The target is a DUF1858 domain-containing protein from Bacillota.

Target sequence: MKKITENTKIIEVLKMDPNTAEIFFEFGMHCIGCPHASGESLGQASRAHGVDTDLLIEKLNEYFSH

Starting antibody Fv, with VH and VL each numbered sequentially: VH: QVQLQESGPGLVKPSETLSLTCTVSGGSINGRGYSWGWIRQPPGKGLEWIGSINHSGITRYNPSLKSRVTISVDTSKNQFSLKMNSMTAADTAVYYCARIALLRVSESPGRIVFVFEYWGQGTLVTVSS VL: QSALTQPPSVSGAPGQRVAISCTGSSANIGDGVNVHWYQQLPRTAPKLLIYGTYNRPSGVPDRFSGSQSGTSASLVITGLQPEDEADYFCQSFDYGQNTRVFGTGTKVTVL

In silico complex, binder last:
């Protein structure tokens, strides 16, 4: 299973499963489906928006476990 | 267990601002991973999500309402609030506050979902001159 | 903006089976988006009934079940009881509009 890190791009996670859009939404990642914003890494986007990056990454990895 | 209670005026004049407060008891509003939301229901009609605020203080709004809505938290009072500007008769509704919680889905793949877990009893807000 | 579409009402006698459809689009129900169901008894707040399309929270009887296929979800009540008379709302996340959407609601009447 591929491990998600702060260097993983938002678009990569959305391509793995579009249902992850709600996780991004709830944590405060605004530009789901926006051009160019989805090319940011999780770390880049979360720092720009004050997101709880460690929890976001934890929940994304939990989502894809199994 | 967590309980939520809405408070605020039941009558608002057209063009004025609605201000509601939700008091949380039996748990902390700062709980990591929880969000706190507002939902409304016009009389005899369906439910509409207004917006929410997460544990990091980040707000999300229904795009159709975003220009008029502000949600905020007062952690010292264990409360969150709704402010909605420019009220019209179409905004007459029962307003609910709710905790948005993350649940684990047992089906494969093992997904997580966000649900409106606990709801307040609701408060009717009438917009009338 | 657009709500998920539900029939306005369904009815059944005690002991019967009723089904409530919830129809949306590929951005909210299709492609494996999870659907949640809420029960609203008369003059009360909604209560979570089904989450993640198939799952019952603790305390919800197993006569309530959910499913999803294509751009539709369904709530089924078997062994219908008088206390099941309520409004039922489906809910999902619309990732095209970045918003949470509710269904139009279905009143279940027990005859």
């Amino acid at each position: 299973m591929k491990k998600i890190t702060e260097n993983t791009k938002i678009i990569e996670v959305l391509k793995m499963d579009p249902n992850t859009a709600e996780i991004f939404f709830e944590f405060g990642m605004h530009c789901i489906g926006c051009p160019h914003a989805s090319g940011e890494s999780l770390g880049q986007a979360s720092r720009a928006h004050g997101v709880d990056t460690d929890l976001l990454i934890e929940k994304l990895n939990e989502y894809f476990s199994h | 267990q967590v309980q939520l209670q809405e408070s605020g005026p039941g009558l608002v004049k057209p063009s004025e601002t609605l201000s509601l407060t939700c008091t949380v008891s039996g748990g902390s509003i700062n709980g990591r991973g929880y969000s706190w939301g507002w939902i409304r229901q016009p009389p005899g009609k369906g439910l509409e999500w207004i917006g929410s605020i997460n544990h990091s203080g980040i707000t999300r709004y229904n795009p159709s309402l975003k220009s008029r809505v502000t949600i905020s938290v007062d952690t010292s009072k264990n409360q969150f609030s709704l402010k909605m500007n420019s009220m019209t008769a179409a905004d007459t509704a029962v307003y609910y506050c709710a905790r948005i919680a993350l649940l684990r889905v047992s089906e494969s793949p093992g997904r997580i979902v966000f649900v409106f877990e606990y709801w307040g009893q609701g408060t009717l807000v009438t917009v009338s001159s | 903006q657009s709500a998920l579409t539900q029939p306005p009402s369904v009815s059944g006698a005690p002991g019967q089976r009723v089904a409530i459809s919830c129809t949306g689009s590929s951005a909210n129900i299709g492609d494996g988006v999870n659907v949640h169901w809420y029960q609203q008894l008369p003059r009360t707040a909604p209560k979570l009934l089904i989450y993640g399309t198939y799952n019952r929270p603790s305390g919800v009887p197993d006569r309530f079940s959910g499913s999803q296929s294509g751009t539709s979800a369904s709530l089924v009540i078997t062994g219908l009881q008088p206390e099941d008379e309520a409004d039922y709302f489906c809910q999902s996340f619309d990732y095209g509009q970045n918003t949470r959407v509710f269904g139009t609601g279905t009143k279940v009447t027990v005859l």

Nothing here is measured in a binding experiment; both the structures and the outcomes are computed predictions.

Round 1 puts asparagine in place of VH Arg60, a CDR-H2 residue lying against the target's Phe25, Gly28 and His30. The variant shows improved predicted binding and is carried forward. VH Asn60 gives up Gly28 but still touches Phe25 and hydrogen-bonds to its backbone and to His30. A compact amide may supply these bonds without the cost of ordering a long side chain.

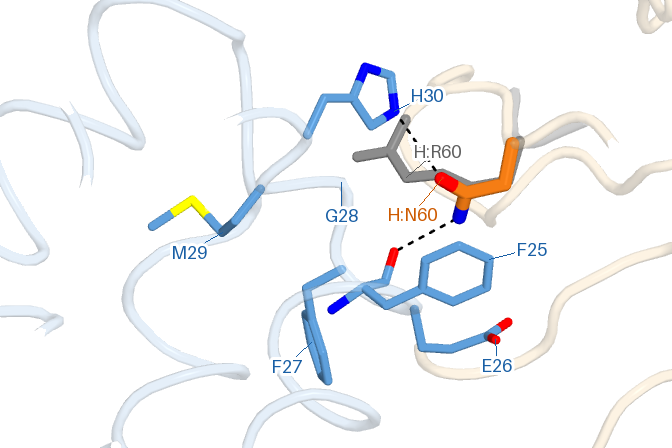
Asparagine in place of VH Arg60 near Phe25 and His30, with the old side chain gray, the new one orange and target residues blue. These views use one predicted model apiece and draw its polar contacts as dashes; the discussion ignores those that don't recur across predictions.

Round 2 tries arginine in place of VH Phe114, which rests on the target's Glu22, Ile23 and Glu26 from CDR-H3. With arginine introduced, predicted affinity falls sharply. It forms a salt bridge with Glu26 but leaves Ile23, and VH Ser35 loses its hydrogen bond to Glu26. Despite the flanking acids, this spot seems to need nonpolar packing more than charge.

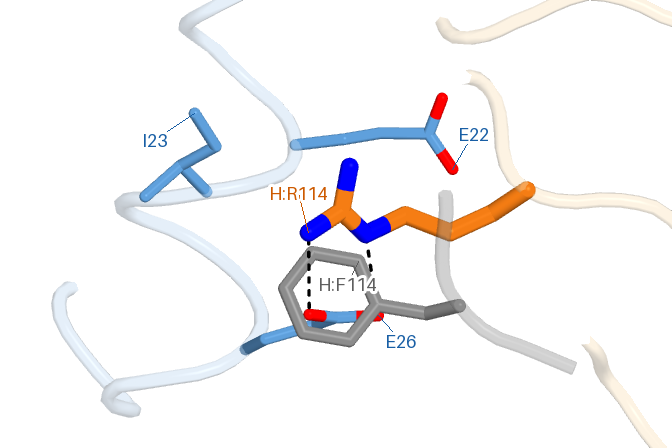
Arginine in place of VH Phe114, beside target Glu22, Ile23 and Glu26.

Round 3 tests serine in place of VH Arg111, a CDR-H3 residue touching the target's Asn19 and Tyr63. Modelled binding suffers badly, and the complex has no reliable arrangement. Serine is probably too short to reach these partners, and it also removes a positive charge.

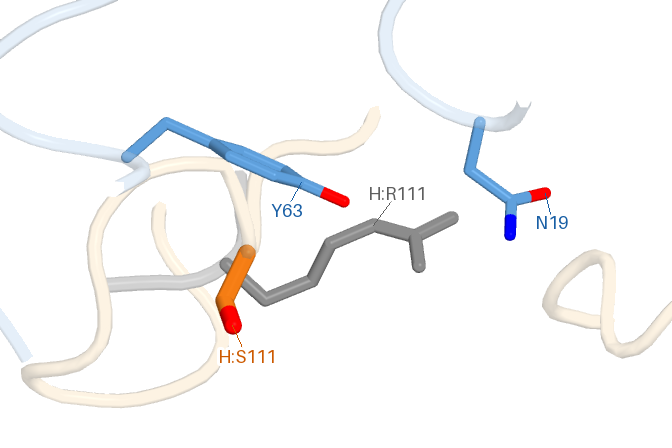
Serine in place of VH Arg111, overlaid on the earlier pose with target Asn19 and Tyr63.

Round 4 combines serine in place of VH Asn60 with tyrosine in place of VL Arg100. The asparagine bonds to the target's Phe25 backbone and His30, while the CDR-L3 arginine touches Phe25 and pairs with Glu26. This variant shows greatly reduced predicted binding, with no dependable placement on the target. Both changes could remove polar anchors, and this round cannot separate them.

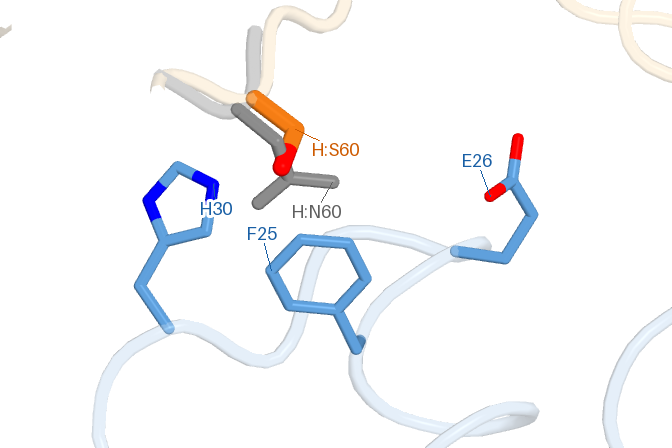
Serine in place of VH Asn60, overlaid on the earlier pose with target Phe25, Glu26 and His30.

Round 5 brings phenylalanine in place of VH Ile112, which touches the target's Ile23, and tyrosine in place of VL Asn34, which grazes Asn19 from CDR-L1. With both introduced, predicted affinity rises, and both are kept. VH Phe112 spans Ile23, Glu62 and Tyr63, while VL Tyr34 lies against Asn19 and makes a backbone hydrogen bond with it. The larger rings plausibly cover more surface, offsetting some lost CDR-H2 contacts, though neither can be credited alone.

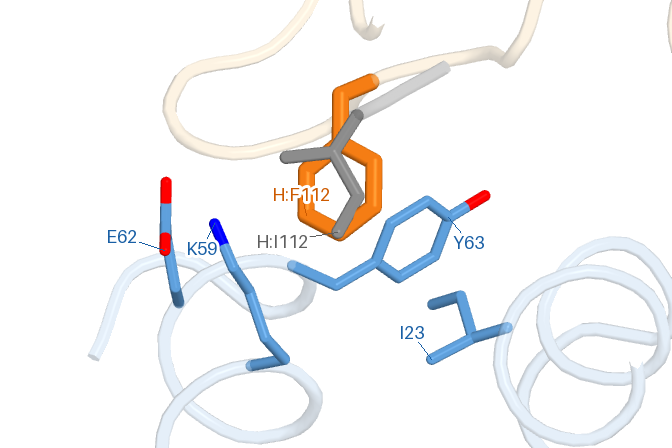
Phenylalanine in place of VH Ile112, among target Ile23, Lys59, Glu62 and Tyr63.

Round 6 places lysine at VH Ser35 and leucine at both VH Asn54 and VL Phe93. The serine and asparagine hydrogen-bond to the target's Glu26, and the CDR-L3 phenylalanine covers Ala21, Glu22 and Phe25. Computed binding suffers severely, and the binder's position becomes uncertain. Crowding by lysine, lost hydrogen bonds or the missing ring could each be responsible.

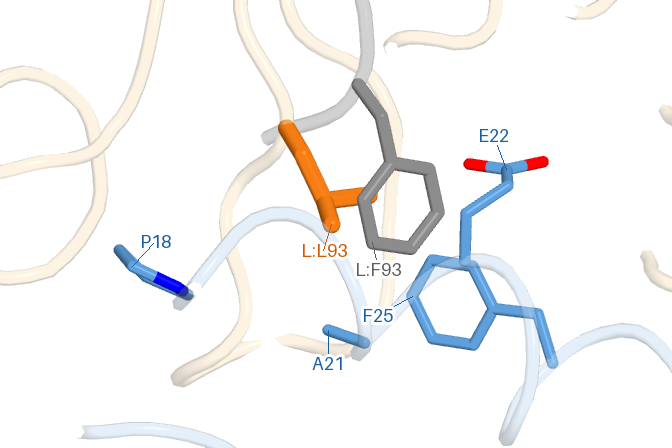
Leucine in place of VL Phe93, near target Ala21, Glu22 and Phe25.

Round 7 tries valine in place of VH Asn60, histidine in place of VH Phe114 and leucine in place of VL Asn98. Both asparagines touch the target's Phe25 and hydrogen-bond to His30, and the phenylalanine sits on Glu22, Ile23 and Glu26. The variant shows reduced predicted binding. Histidine keeps the same neighbors, while valine and leucine still touch Phe25 but make no hydrogen bonds. Those lost bonds, or the more polar ring over Ile23, may explain the decline.

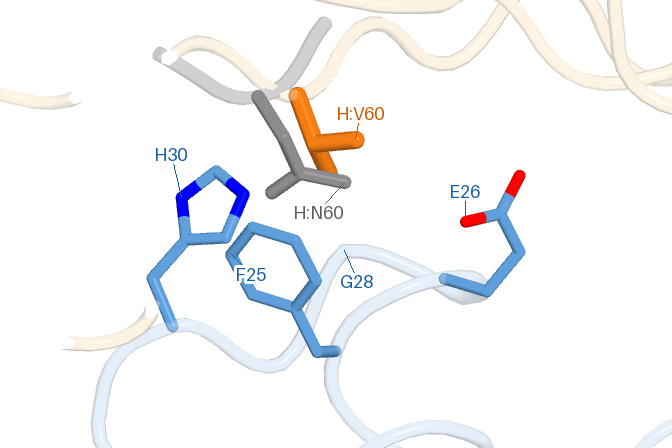
Valine in place of VH Asn60, near target Phe25 and His30.

Round 8 puts isoleucine in place of VH Gly110, tryptophan in place of VL Phe93 and glutamine in place of VL Tyr95. The glycine skirts the target's Glu62, Tyr63 and Ser65, the phenylalanine covers Ala21, Glu22 and Phe25, and the tyrosine meets Pro18. With these introduced, predicted affinity drops steeply. Isoleucine and glutamine gain hydrogen bonds to the target's backbone, but tryptophan lets go of Ala21, VH Phe112 leaves Ile23, and VH Asn60 and Arg111 lose their backbone bonds. The added bulk may shift the loops out of register.

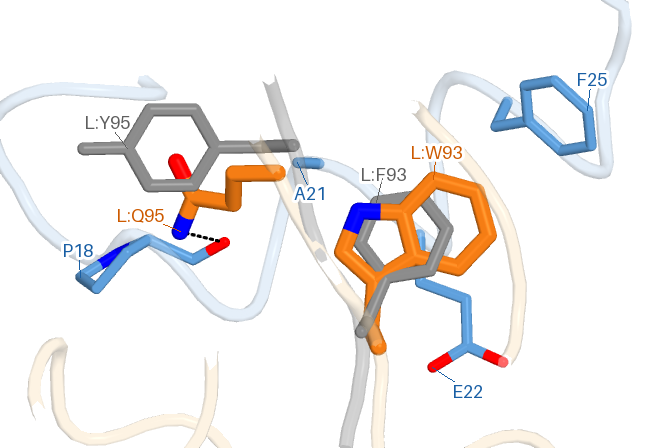
Tryptophan in place of VL Phe93 and glutamine in place of VL Tyr95, near target Pro18, Ala21, Glu22 and Phe25.

Round 9 tests aspartate in place of VL Phe93, the ring over the target's Ala21, Glu22 and Phe25. Predicted binding suffers heavily, and no convincing complex emerges. Aspartate likely both strips away nonpolar packing and repels Glu22.

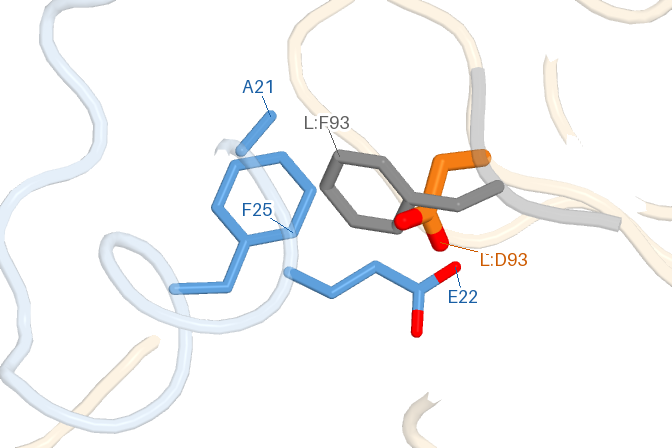
Aspartate in place of VL Phe93, beside target Ala21, Glu22 and Phe25.

Round 10 isolates tyrosine in place of VL Arg100, which now pairs with the target's Glu22 and Glu26 and touches Phe25. The variant shows far weaker modelled binding and no settled orientation. A neutral ring cannot form salt bridges, which probably accounts for the loss. This change could also explain round 4, leaving serine at VH position 60 unjudged.

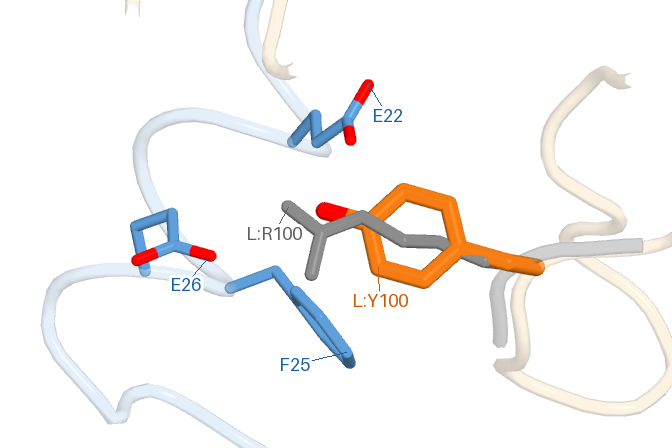
Tyrosine in place of VL Arg100, overlaid on the earlier pose with target Glu22, Phe25 and Glu26.

Round 11 tries glutamate in place of VL Asn98, which touches the target's Phe25 and bonds to the His30 backbone. With glutamate introduced, predicted affinity holds steady, and the change is not kept. It stays on Phe25 and hydrogen-bonds to His30 and the Cys31 backbone. The cost of partly burying a charge may cancel the gain.

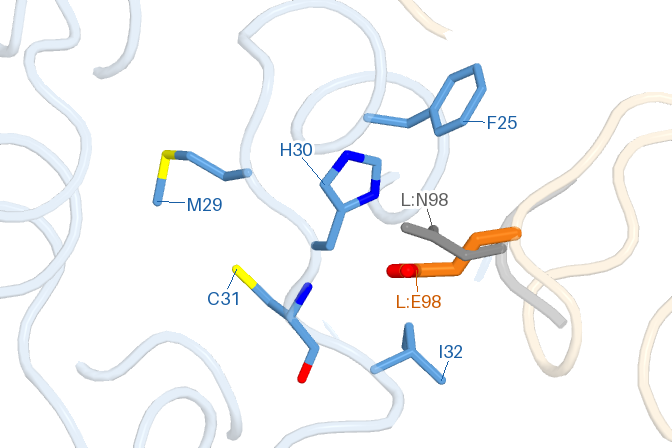
Glutamate in place of VL Asn98, near target Phe25, His30 and Cys31.

Round 12 combines glycine in place of VH Pro109, lysine in place of VH Arg111 and isoleucine in place of VL Gly96. The proline brushes the target's Tyr63 and Ser65, the arginine pairs with Asp17 and holds Tyr63, and VL Gly96 has no lasting contact. Computed binding improves, and this becomes the best design so far. Lysine preserves the arginine's contacts, glycine only skims Ser65 and His66, and isoleucine makes no stable contact. Nearby, VL Val33 settles on Pro18. The contacts do not clearly explain the gain, which may come from altered loop shapes.

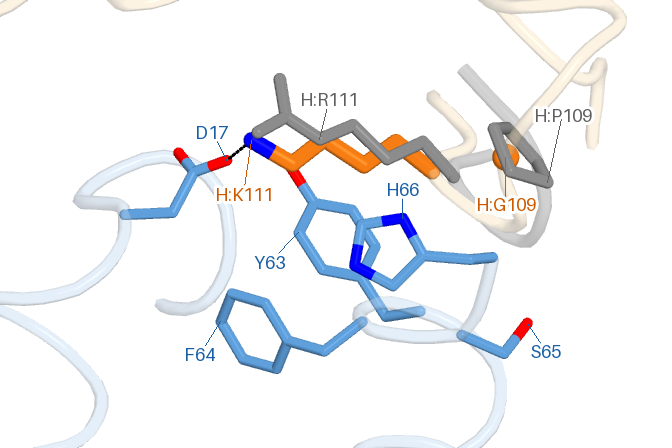
Lysine in place of VH Arg111 and glycine in place of VH Pro109, near target Asp17, Tyr63 and Ser65.

Round 13 puts glutamine in place of VL Asn98 and lysine in place of VL Arg100. Both original residues touch the target's Phe25, and the arginine pairs with Glu22 and Glu26. The variant shows essentially unchanged predicted binding and is set aside. Glutamine stays on Phe25, while lysine leaves it but keeps both salt bridges. Positive charge appears to be what matters at VL position 100.

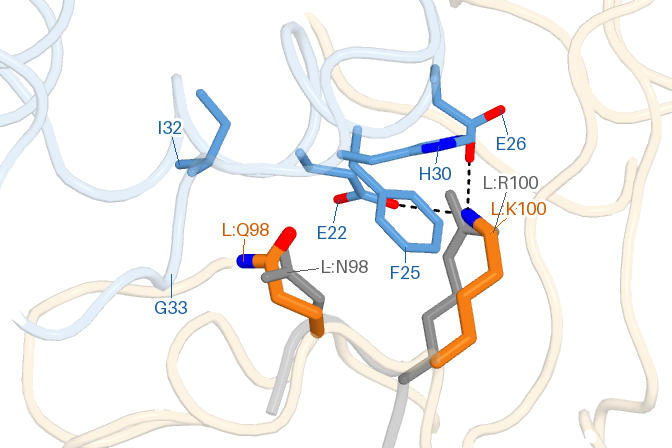
Lysine in place of VL Arg100 and glutamine in place of VL Asn98, near target Glu22, Phe25 and Glu26.

Round 14 brings isoleucine in place of VH Phe114, leucine in place of VL Val33 and lysine in place of VL Arg100. These positions meet the target at Glu22, Ile23 and Glu26, at Pro18, and at Glu22, Phe25 and Glu26, respectively. With all three introduced, expected affinity stays about level, and none is kept. Both nonpolar replacements retain their partners, and lysine retains the salt bridges. VH position 114 thus seems to need a hydrophobic side chain, though not necessarily a ring.

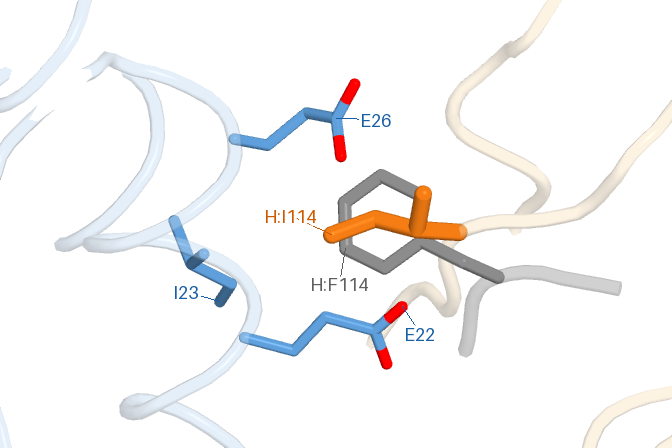
Isoleucine in place of VH Phe114, beside target Glu22, Ile23 and Glu26.

Round 15 tries glutamate in place of VH Ser56, a CDR-H2 residue with no consistent contact, and leucine in place of VL Val33, which rests on the target's Pro18. Predicted binding is much the same, and neither change is adopted. Glutamate just reaches Leu55 and leucine adds Asn19, but VL Tyr95 leaves Pro18 and VH Asn54 loses its bond to the Glu26 backbone. These small gains and losses probably balance.

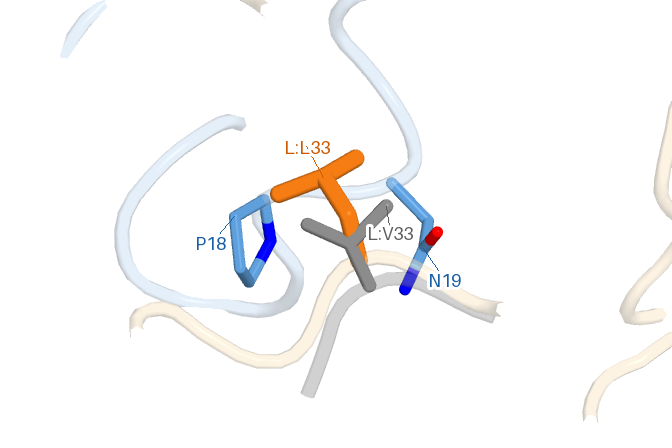
Leucine in place of VL Val33, near target Pro18 and Asn19.

The best design overall comes from round 12 and carries VH Asn60, Gly109, Lys111 and Phe112 with VL Tyr34 and Ile96. It is predicted to bind far better than the starting antibody, with a confidently modelled interface.

Final design: VH: QVQLQESGPGLVKPSETLSLTCTVSGGSINGRGYSWGWIRQPPGKGLEWIGSINHSGITNYNPSLKSRVTISVDTSKNQFSLKMNSMTAADTAVYYCARIALLRVSESGGKFVFVFEYWGQGTLVTVSS VL: QSALTQPPSVSGAPGQRVAISCTGSSANIGDGVYVHWYQQLPRTAPKLLIYGTYNRPSGVPDRFSGSQSGTSASLVITGLQPEDEADYFCQSFDYIQNTRVFGTGTKVTVL

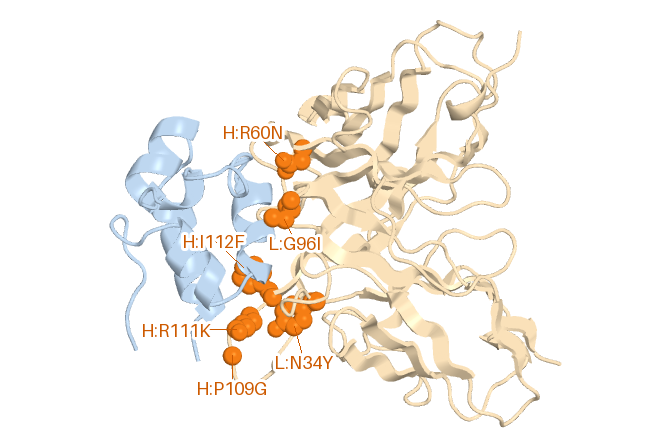
The whole final complex, with the target pale blue, the binder pale orange and side chains that differ from the start as orange spheres.

The predictions favor a binder that combines nonpolar packing with well-placed positive charge along the target's helix from Pro18 to Phe27. They call for phenylalanine at VL position 93 over Ala21, Glu22 and Phe25, phenylalanine or isoleucine at VH position 114 over Ile23, and arginine or lysine at VL position 100 for Glu22 and Glu26. VH position 111 suits a long, basic side chain reaching Asp17 and Tyr63. Asparagine at VH position 60 serves the Phe25 backbone and His30, while VH Ser35 and Asn54 hydrogen-bond to Glu26. Aromatic rings at VH position 112 and VL position 34 are favored as a pair, and VL position 98 tolerates several polar side chains.

The predictions argue against putting charge at the nonpolar anchors, as with arginine at VH position 114 or aspartate at VL position 93. They equally disfavor trading the basic anchors for neutral residues, as with tyrosine at VL position 100 or serine at VH position 111.